A tyrosine near the end of the last helix is the landmark of this site on the target, a putative TetR-family transcriptional regulator from Frankiaceae. Beside it runs a strip of isoleucines, bordered by charged side chains. The structures here are computed rather than measured, so every effect on binding should be read as a prediction.

Target sequence: MTQSSLASPRPGGRPRDESRDHAIRSATLDLLAELGYDGVTMDRVAARARAGKATIYRRWPSKLAMVMDAINAFAEERMPTPDTGSLRLDIVEFLTSFHEAIRGGRGRIIAELISEMPRNPDLRNALRGGLWTQREASSHAIVEHAIARGELRPDIDHAILMEIGTAIILQRVLLTGETVDRPFLESIVDDIVIRYAA

Starting minibinder: SLREKREGGEEILEAARENAGDEEIVFDYFFLLQDLFVRFLLAFRDIVRSGEEVDDDTIEALYRMFSIYAQLRRLLQ

Computed backbone of the complex, before any changes:
Amino acid sequence: MTQSSLASPRPGGRPRDESRDHAIRSATLDLLAELGYDGVTMDRVAARARAGKATIYRRWPSKLAMVMDAINAFAEERMPTPDTGSLRLDIVEFLTSFHEAIRGGRGRIIAELISEMPRNPDLRNALRGGLWTQREASSHAIVEHAIARGELRPDIDHAILMEIGTAIILQRVLLTGETVDRPFLESIVDDIVIRYAA
Amino acid sequence: SLREKREGGEEILEAARENAGDEEIVFDYFFLLQDLFVRFLLAFRDIVRSGEEVDDDTIEALYRMFSIYAQLRRLLQ
């Protein structure tokens, strides 16, 4: 099946290739957090990952493709869709995974991407195609299972249901510095999300 | 107050719609609304946790605020 656009580089093939891809992806994310989107270059990533520039250009035709591949791989690894049998627990686990993915320096990645989006249509469209689509798929799966179990109204906008907690976490991590812990996440779910959804 | 925050959300949505052809301006309004939305939600949570009965007007404000957020989010799609 032919992809509908210029494709991202193929994921690593052999085990050795996967280790190299992981190093390049990690360098990309680190540089993004340190220098912002504009500061990421193919040359800087090559130097940081100790990889050949030709190898990187062969795998990723552009900086955007490389950045999006790194972000998508990180999200896929760290944020599986929970399926606990309970809407409440599914949302708490989803939010816990999100918080863990962005705590520390990696939350800065999201801040840098957000600040670039207004002036970079290609980045904006790539992020919508990747991260927002993945979040919508996870939200849809969680909500469908909850509806099937009789746990929530079928007329709920499922994309927004999941966005509540992630928006609150982002504000605390990036703006206020207030603590995010499990009791806080449970209160968001119990006092806001479930009350809206039930 | 929750009423004031909801009214601010209505104003933000109206302003975003007036500028719907300018994606950069609409993104600015979306981030402004997202901050207001978070503040609204945490204020709502505080009411719930106070032990006070959450009246129908407060619930309606919650649903309206979700609707405002959803409508502005759709302008970005």

The binder faces this site with its second and third helices. In what follows, residues numbered up to 77 are the binder's, and those above 100, including the landmark Tyr196, are the target's. Each mutant is compared with the parent sequence, meaning the best design so far.

## Mutant 1: Glu23Lys/Glu24Gln/Arg73Asn

In the parent sequence, Glu23 forms a salt bridge with the target's Arg124, Glu24 rests against Pro118, and Arg73 pairs with Glu136 and Glu163.

The mutant comes out behind in the prediction. Gln24 still meets Pro118, but Lys23 only grazes Arg124 and Asn73 has no stable partner. Losing complementary charges probably outweighs the new packing of Phe37 against Ile160 and Ala167.

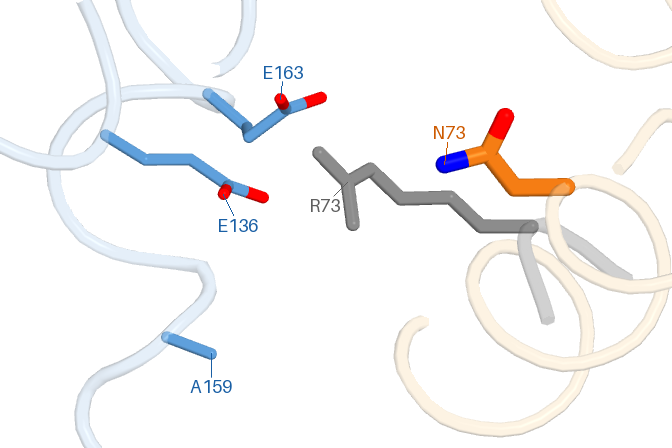
Arg73Asn beside Glu136, Ala159 and Glu163, with the old side chain gray, the new one orange and target residues blue. Here and below, any dashes link polar atoms that lie close in one sampled model; the discussion ignores those that don't recur across predictions.

## Mutant 2: Glu24Met/Leu42Asn/Phe66Trp

Glu24 touches Pro118, Leu42 lies against Ile168 and Phe184, and Phe66 covers Ile160, Ile164 and Tyr196.

The modelled interface deteriorates sharply. Met24 shifts to Arg124, Asn42 merely brushes Gln171, and Trp66 loses Ile164. Elsewhere Phe31 leaves Ile114, while Phe30 reaches Trp132. Poorer coverage of the isoleucines is a plausible cause, though no swap is tested alone.

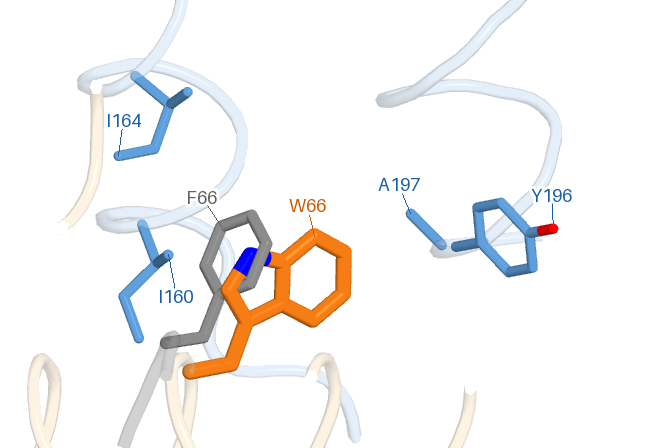
Phe66Trp with the target's Ile160, Ile164, Tyr196 and Ala197.

## Mutant 3: Glu24Asp/Leu42Asp/Arg45Tyr

Alongside Glu24 at Pro118 and Leu42 at Ile168 and Phe184, this mutant changes Arg45. That arginine lies across Phe184, Ser187, Asp191 and Ile192, and hydrogen-bonds to Ser187.

It comes out far behind in the prediction, with no reliable placement of the binder. We cannot read new contacts, but a carboxylate at position 42 would be costly to bury against nonpolar side chains.

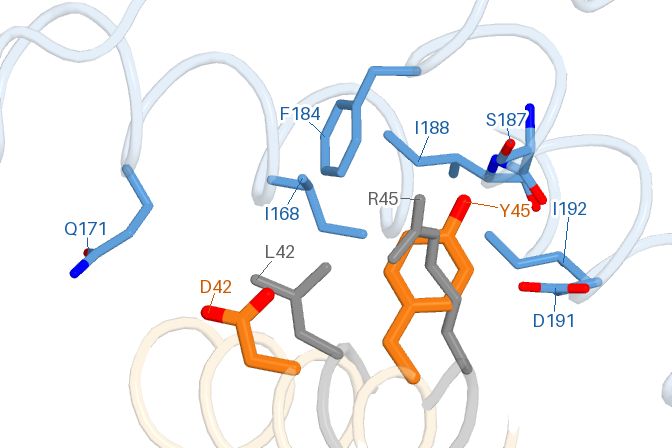
Arg45Tyr and Leu42Asp near the target's Ile168, Phe184, Ser187, Asp191 and Ile192.

## Mutant 4: Phe27Asn/Leu41Ile

The ring of Phe27 sits against Met117, Pro118 and Arg124, while Leu41 contacts Ile168 and Ile192.

Here the modelled interface deteriorates badly, and the binding arrangement becomes uncertain. Asparagine offers little of a ring's nonpolar surface. Isoleucine stays hydrophobic but branches closer to the backbone, which may alter the fit. Either swap could be responsible.

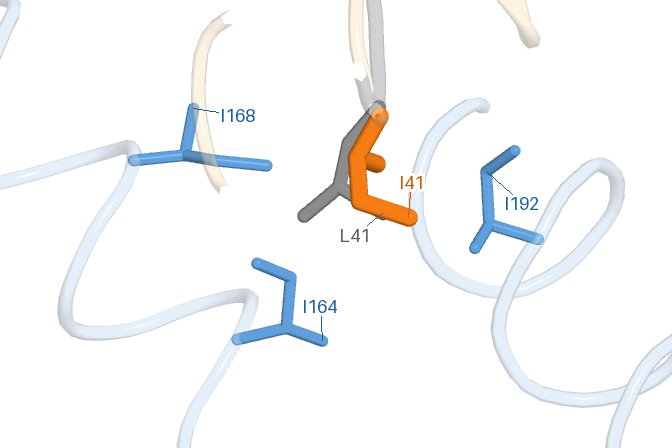
Leu41Ile among the target's Ile164, Ile168 and Ile192.

## Mutant 5: Phe31Gln/Arg73Gly/Gln77Trp

Phe31 leans on Ile114, Arg73 bridges Glu136 and Glu163, and the terminal Gln77 just skims Arg128 and Glu136.

The prediction puts this mutant well behind and yields no dependable complex. Removing a hydrophobic ring and the arginine's charge together may be too much. Glycine also tends to destabilize helices.

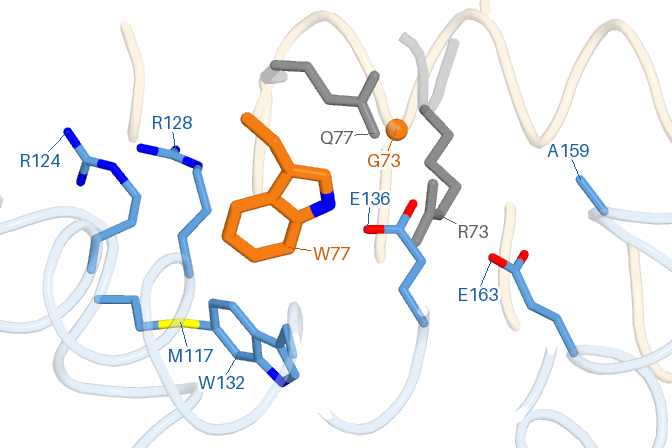
Gln77Trp and Arg73Gly with the target's Arg128, Trp132, Glu136 and Glu163.

## Mutant 6: Val54Leu/Ala70Trp

Both positions are peripheral. Val54, in a loop, grazes Arg195, and Ala70 hardly reaches Asp157 and Ile160.

The modelled interface deteriorates markedly. Leu54 remains marginal, Trp70 finds no lasting contact, and Arg45 slips off Phe184. The tryptophan may be hard to accommodate, but the contacts do not explain so large a loss.

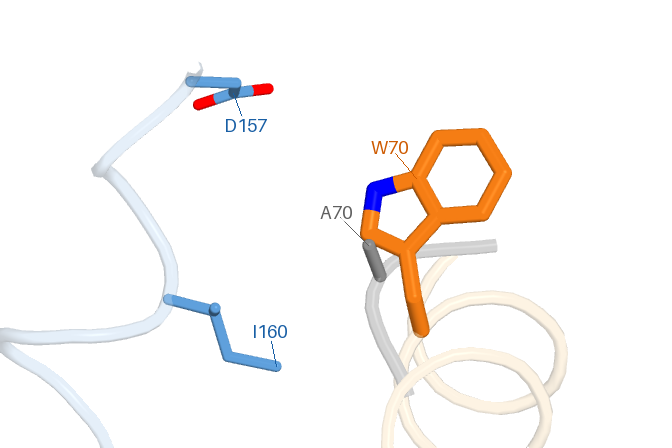
Ala70Trp near the target's Asp157 and Ile160.

## Mutant 7: Leu42Gln/Val48Lys/Arg49Gly

Leu42 meets Ile168 and Phe184, Val48 lies against Asp191 and Arg195, and Arg49 forms a salt bridge with Asp191.

This combination comes out far behind, and the prediction cannot place the binder with confidence. Each swap has a possible cost: Gln42 makes a nonpolar position polar, Lys48 could bring positive charge near Arg195, and Gly49 cannot form the salt bridge.

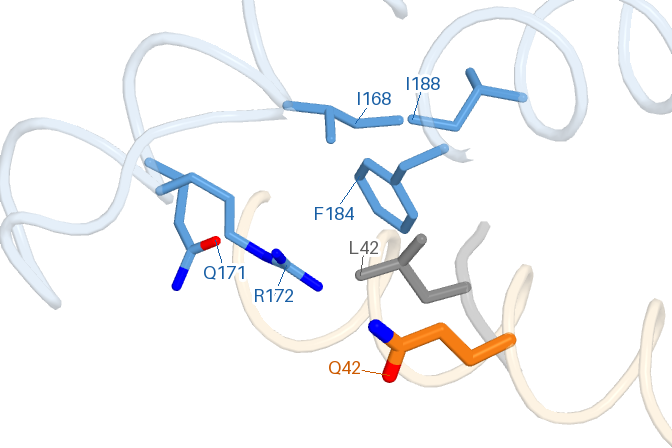
Leu42Gln with the target's Ile168, Gln171, Phe184 and Ile188.

## Mutant 8: Phe44Ile/Leu76Ile

Phe44 rests against Arg195, and Leu76 hydrogen-bonds to Arg128 through its backbone.

A large deterioration of the modelled interface follows. Ile76 keeps the backbone bond and Asp35 gains contact with Leu175, but Ile44 has no consistent partner. The lost ring is the likelier cause, since a flat aromatic face suits arginine and isoleucine has less reach.

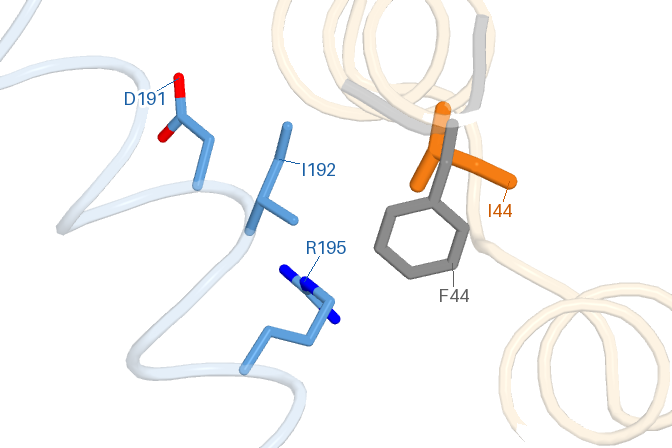
Phe44Ile near the target's Asp191, Ile192 and Arg195.

## Mutant 9: Asp28Tyr/Ile59Arg

Asp28 has no regular contact with the target, and Ile59 only brushes Arg195.

The mutant comes out far ahead in the prediction. Neither Tyr28 nor Arg59 holds a steady contact, so the contacts leave the gain unexplained. An effect on the binder's own fold or charge is possible. Both swaps are carried forward in the new parent sequence.

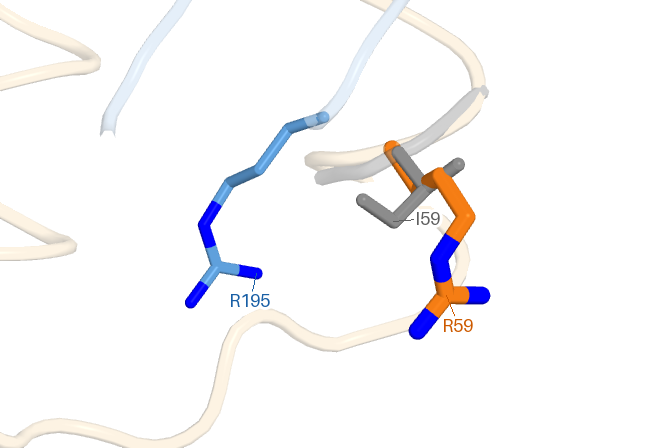
Ile59Arg near the target's Arg195.

## Mutant 10: Tyr69Asp/Leu76Tyr

Tyr69 lies on Ile160 and hydrogen-bonds to Glu163. Leu76 makes its backbone bond to Arg128.

Against the updated parent sequence, the modelled interface deteriorates steeply. Tyr76 keeps its bond and adds packing against Arg124, but Asp69 puts negative charge beside Glu163. Repulsion and lost cover for Ile160 probably both contribute. Farther off, Gln34 leaves Ala167 and Phe44 leaves Arg195.

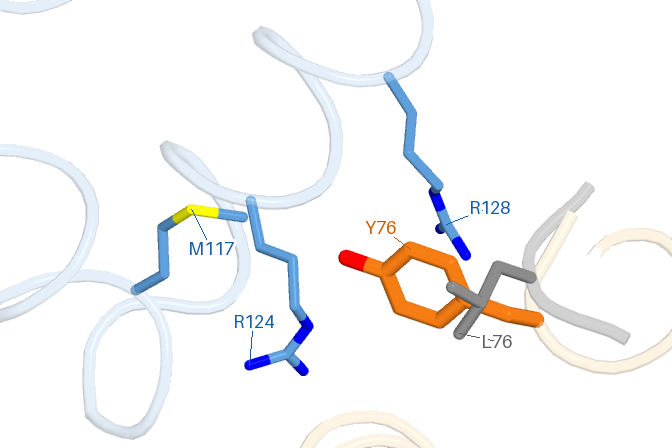
Leu76Tyr with the target's Met117, Arg124 and Arg128.

## Mutant 11: Gln34Glu/Leu76His/Gln77Val

Gln34 sits against Ala167. At the binder's tip, Leu76 bonds to Arg128, which Gln77 only grazes.

These swaps leave the design well behind in the prediction. Glu34 still touches Ala167, and Val77 takes over the backbone bond as His76 disengages. Phe44 loses Arg195 and Arg45 stops packing against Ser187, although Leu42 gains Ile168. These distant changes suggest a shifted binder, without identifying the cause.

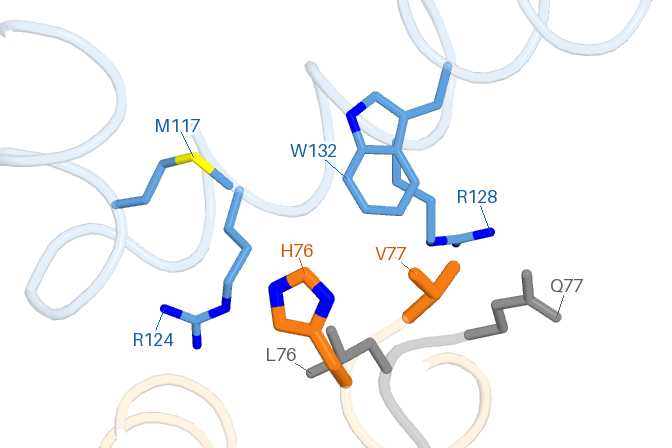
Gln77Val and Leu76His near the target's Arg124, Arg128 and Trp132.

## Mutant 12: Leu42Gln/Arg74Lys

In the current parent sequence, Leu42 contacts Phe184 and Arg74 forms a salt bridge with Asp157.

The modelled interface deteriorates severely, leaving no trustworthy arrangement. Because lysine preserves the positive charge, suspicion falls on Gln42. Every polar replacement at position 42 accompanies a large loss, though always alongside other swaps.

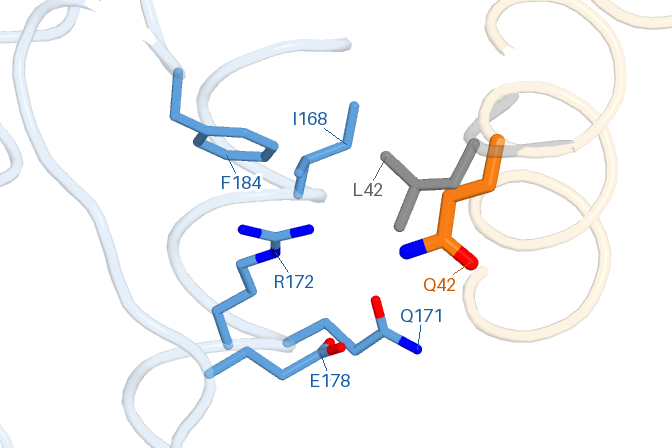
Leu42Gln near the target's Ile168, Gln171, Arg172 and Phe184.

## Mutant 13: Phe44Arg/Arg45Val/Phe66Met

Phe44 meets Arg195, Arg45 spans Phe184, Ser187, Asp191 and Ile192, and Phe66 covers Ile160, Ile164 and Tyr196.

The design falls far behind in the prediction, with its position on the target unresolved. Arg44 would face another arginine, and the side chain of Val45 cannot hydrogen-bond to Ser187. Methionine remains nonpolar and may be the mildest change.

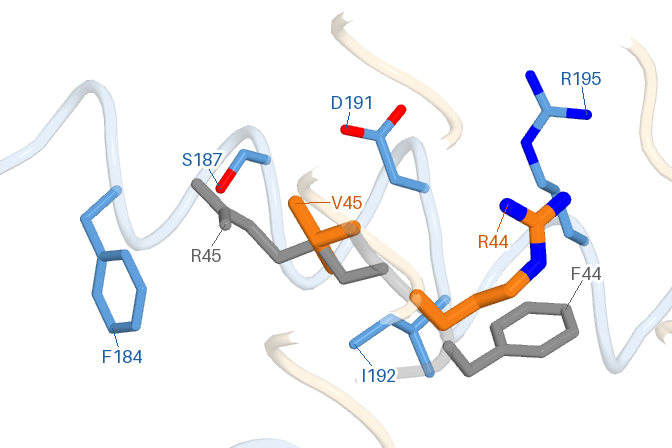
Arg45Val and Phe44Arg with the target's Ser187, Asp191, Ile192 and Arg195.

## Mutant 14: Leu41Phe/Phe44Tyr/Leu62Ile

Leu41 nestles among Ile164, Ile168 and Ile192. Phe44 lies against Arg195, and Leu62 against Tyr196.

For the modelled interface, this is a major deterioration. Ile62 retains Tyr196, but Phe41 loses Ile168, and Tyr44 meets Ile192 instead of Arg195. Leu42 also trades Phe184 for Ile168. The rearrangement suggests that this region is sensitive to shape, even when side chains stay similar in character.

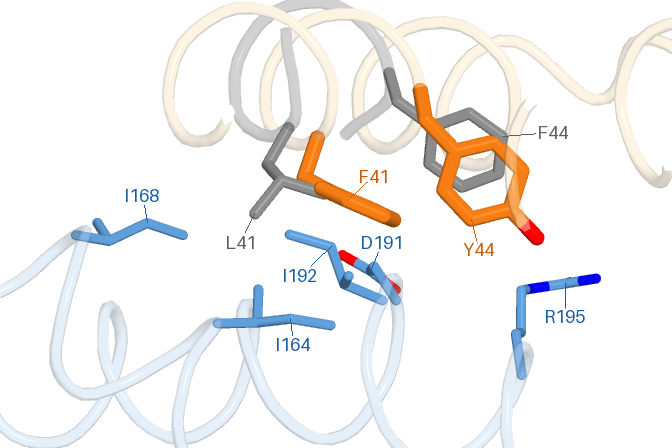
Leu41Phe and Phe44Tyr with the target's Ile164, Ile168, Ile192 and Arg195.

## Mutant 15: Phe27Trp/Arg45Gln/Leu62Phe

Phe27 now touches Met117 and Arg124. Arg45 stretches from Phe184 to Ile192 and bonds to Ser187, while Leu62 contacts Tyr196.

The modelled interface improves. Trp27 extends to Pro118 and Trp132, and Phe62 adds Ile192 and Arg195. Gln45 gives up Phe184 but hydrogen-bonds to Asp191 and to both the side chain and backbone of Ser187. Tyr63 loses its bond to Arg153.

Broader rings and a well-placed amide plausibly share the credit. All three swaps join the parent sequence.

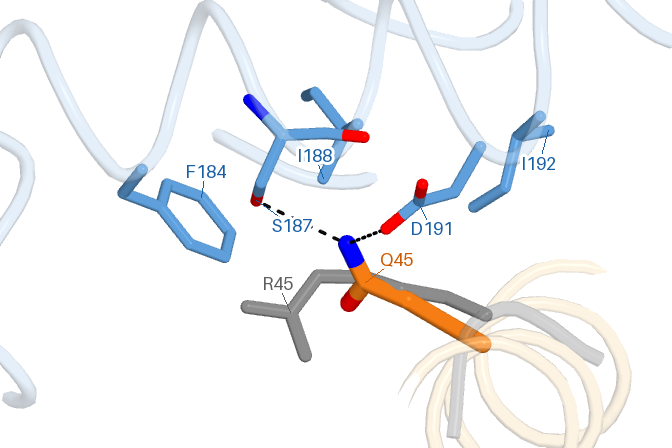
Arg45Gln with the target's Phe184, Ser187, Asp191 and Ile192.

## Mutant 16: Ser50Ala/Tyr63Arg/Phe66Leu

Ser50 has no stable target contact. Tyr63 lies against Tyr196 and bonds to the backbone of Arg195, and Phe66 covers Ile160, Ile164 and Tyr196.

The mutant comes out about level in the prediction, so the parent sequence stands. Ala50 and Arg63 make no lasting contacts, and Leu66 keeps only the isoleucines. Phe44, Val48 and Phe62 all release Arg195. New packing may compensate, with Phe31 on Pro118, Phe37 on Ala167 and Leu41 on Ile168.

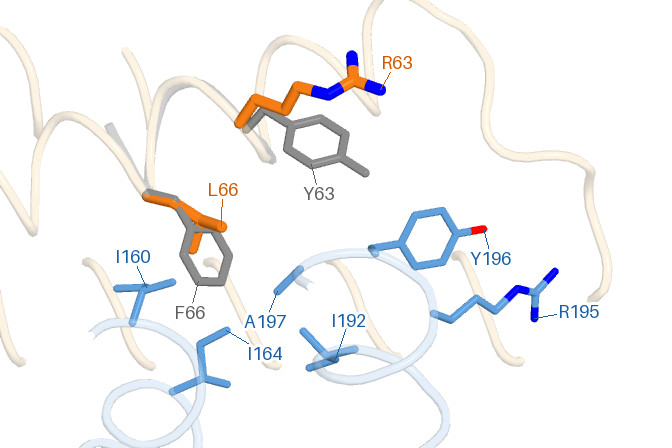
Phe66Leu and Tyr63Arg near the target's Ile160, Ile164, Arg195 and Tyr196.

## What the target wants

The best design is mutant 15, which carries Phe27Trp/Asp28Tyr/Arg45Gln/Ile59Arg/Leu62Phe. It comes out far ahead of the start, with a confidently predicted interface.

Final sequence: SLREKREGGEEILEAARENAGDEEIVWYYFFLLQDLFVRFLLAFQDIVRSGEEVDDDTREAFYRMFSIYAQLRRLLQ

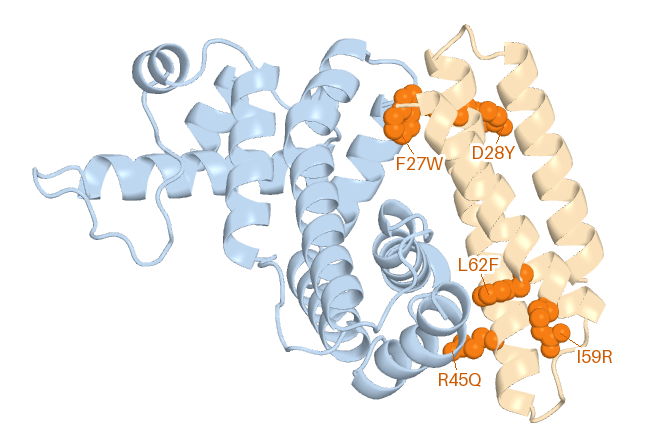
The final complex, with the target pale blue, the binder pale orange and side chains that differ from the start as orange spheres.

The predictions favor a nonpolar center, with binder residues Phe37, Val38, Leu41 and Phe66 covering the target's isoleucines. Leucine appears tolerable at position 66. Leu42 is worth keeping, although it is not among the final model's main contacts. Aromatic side chains suit the flanks: Trp27 and Phe31 around Met117, Phe44 at Arg195, and Phe62 at Tyr196. Tyr63 appears replaceable, while Tyr28 and Arg59 are favored as a pair for unclear reasons.

Around the rim, the predictions favor complementary polar groups. Glu23 faces Arg124 and Arg128, Gln45 bonds to Ser187 and Asp191, and Arg49 pairs with Asp191. Tyr69 bonds to Glu163, and Arg73 bridges Glu136 and Glu163.

Since the swaps come in groups, the cautions are inferences. The predictions argue against polar residues at position 42, reshaping Leu41 or Phe44, removing the ring at 27 or the charge at 73, and placing an acid beside the target's Glu163.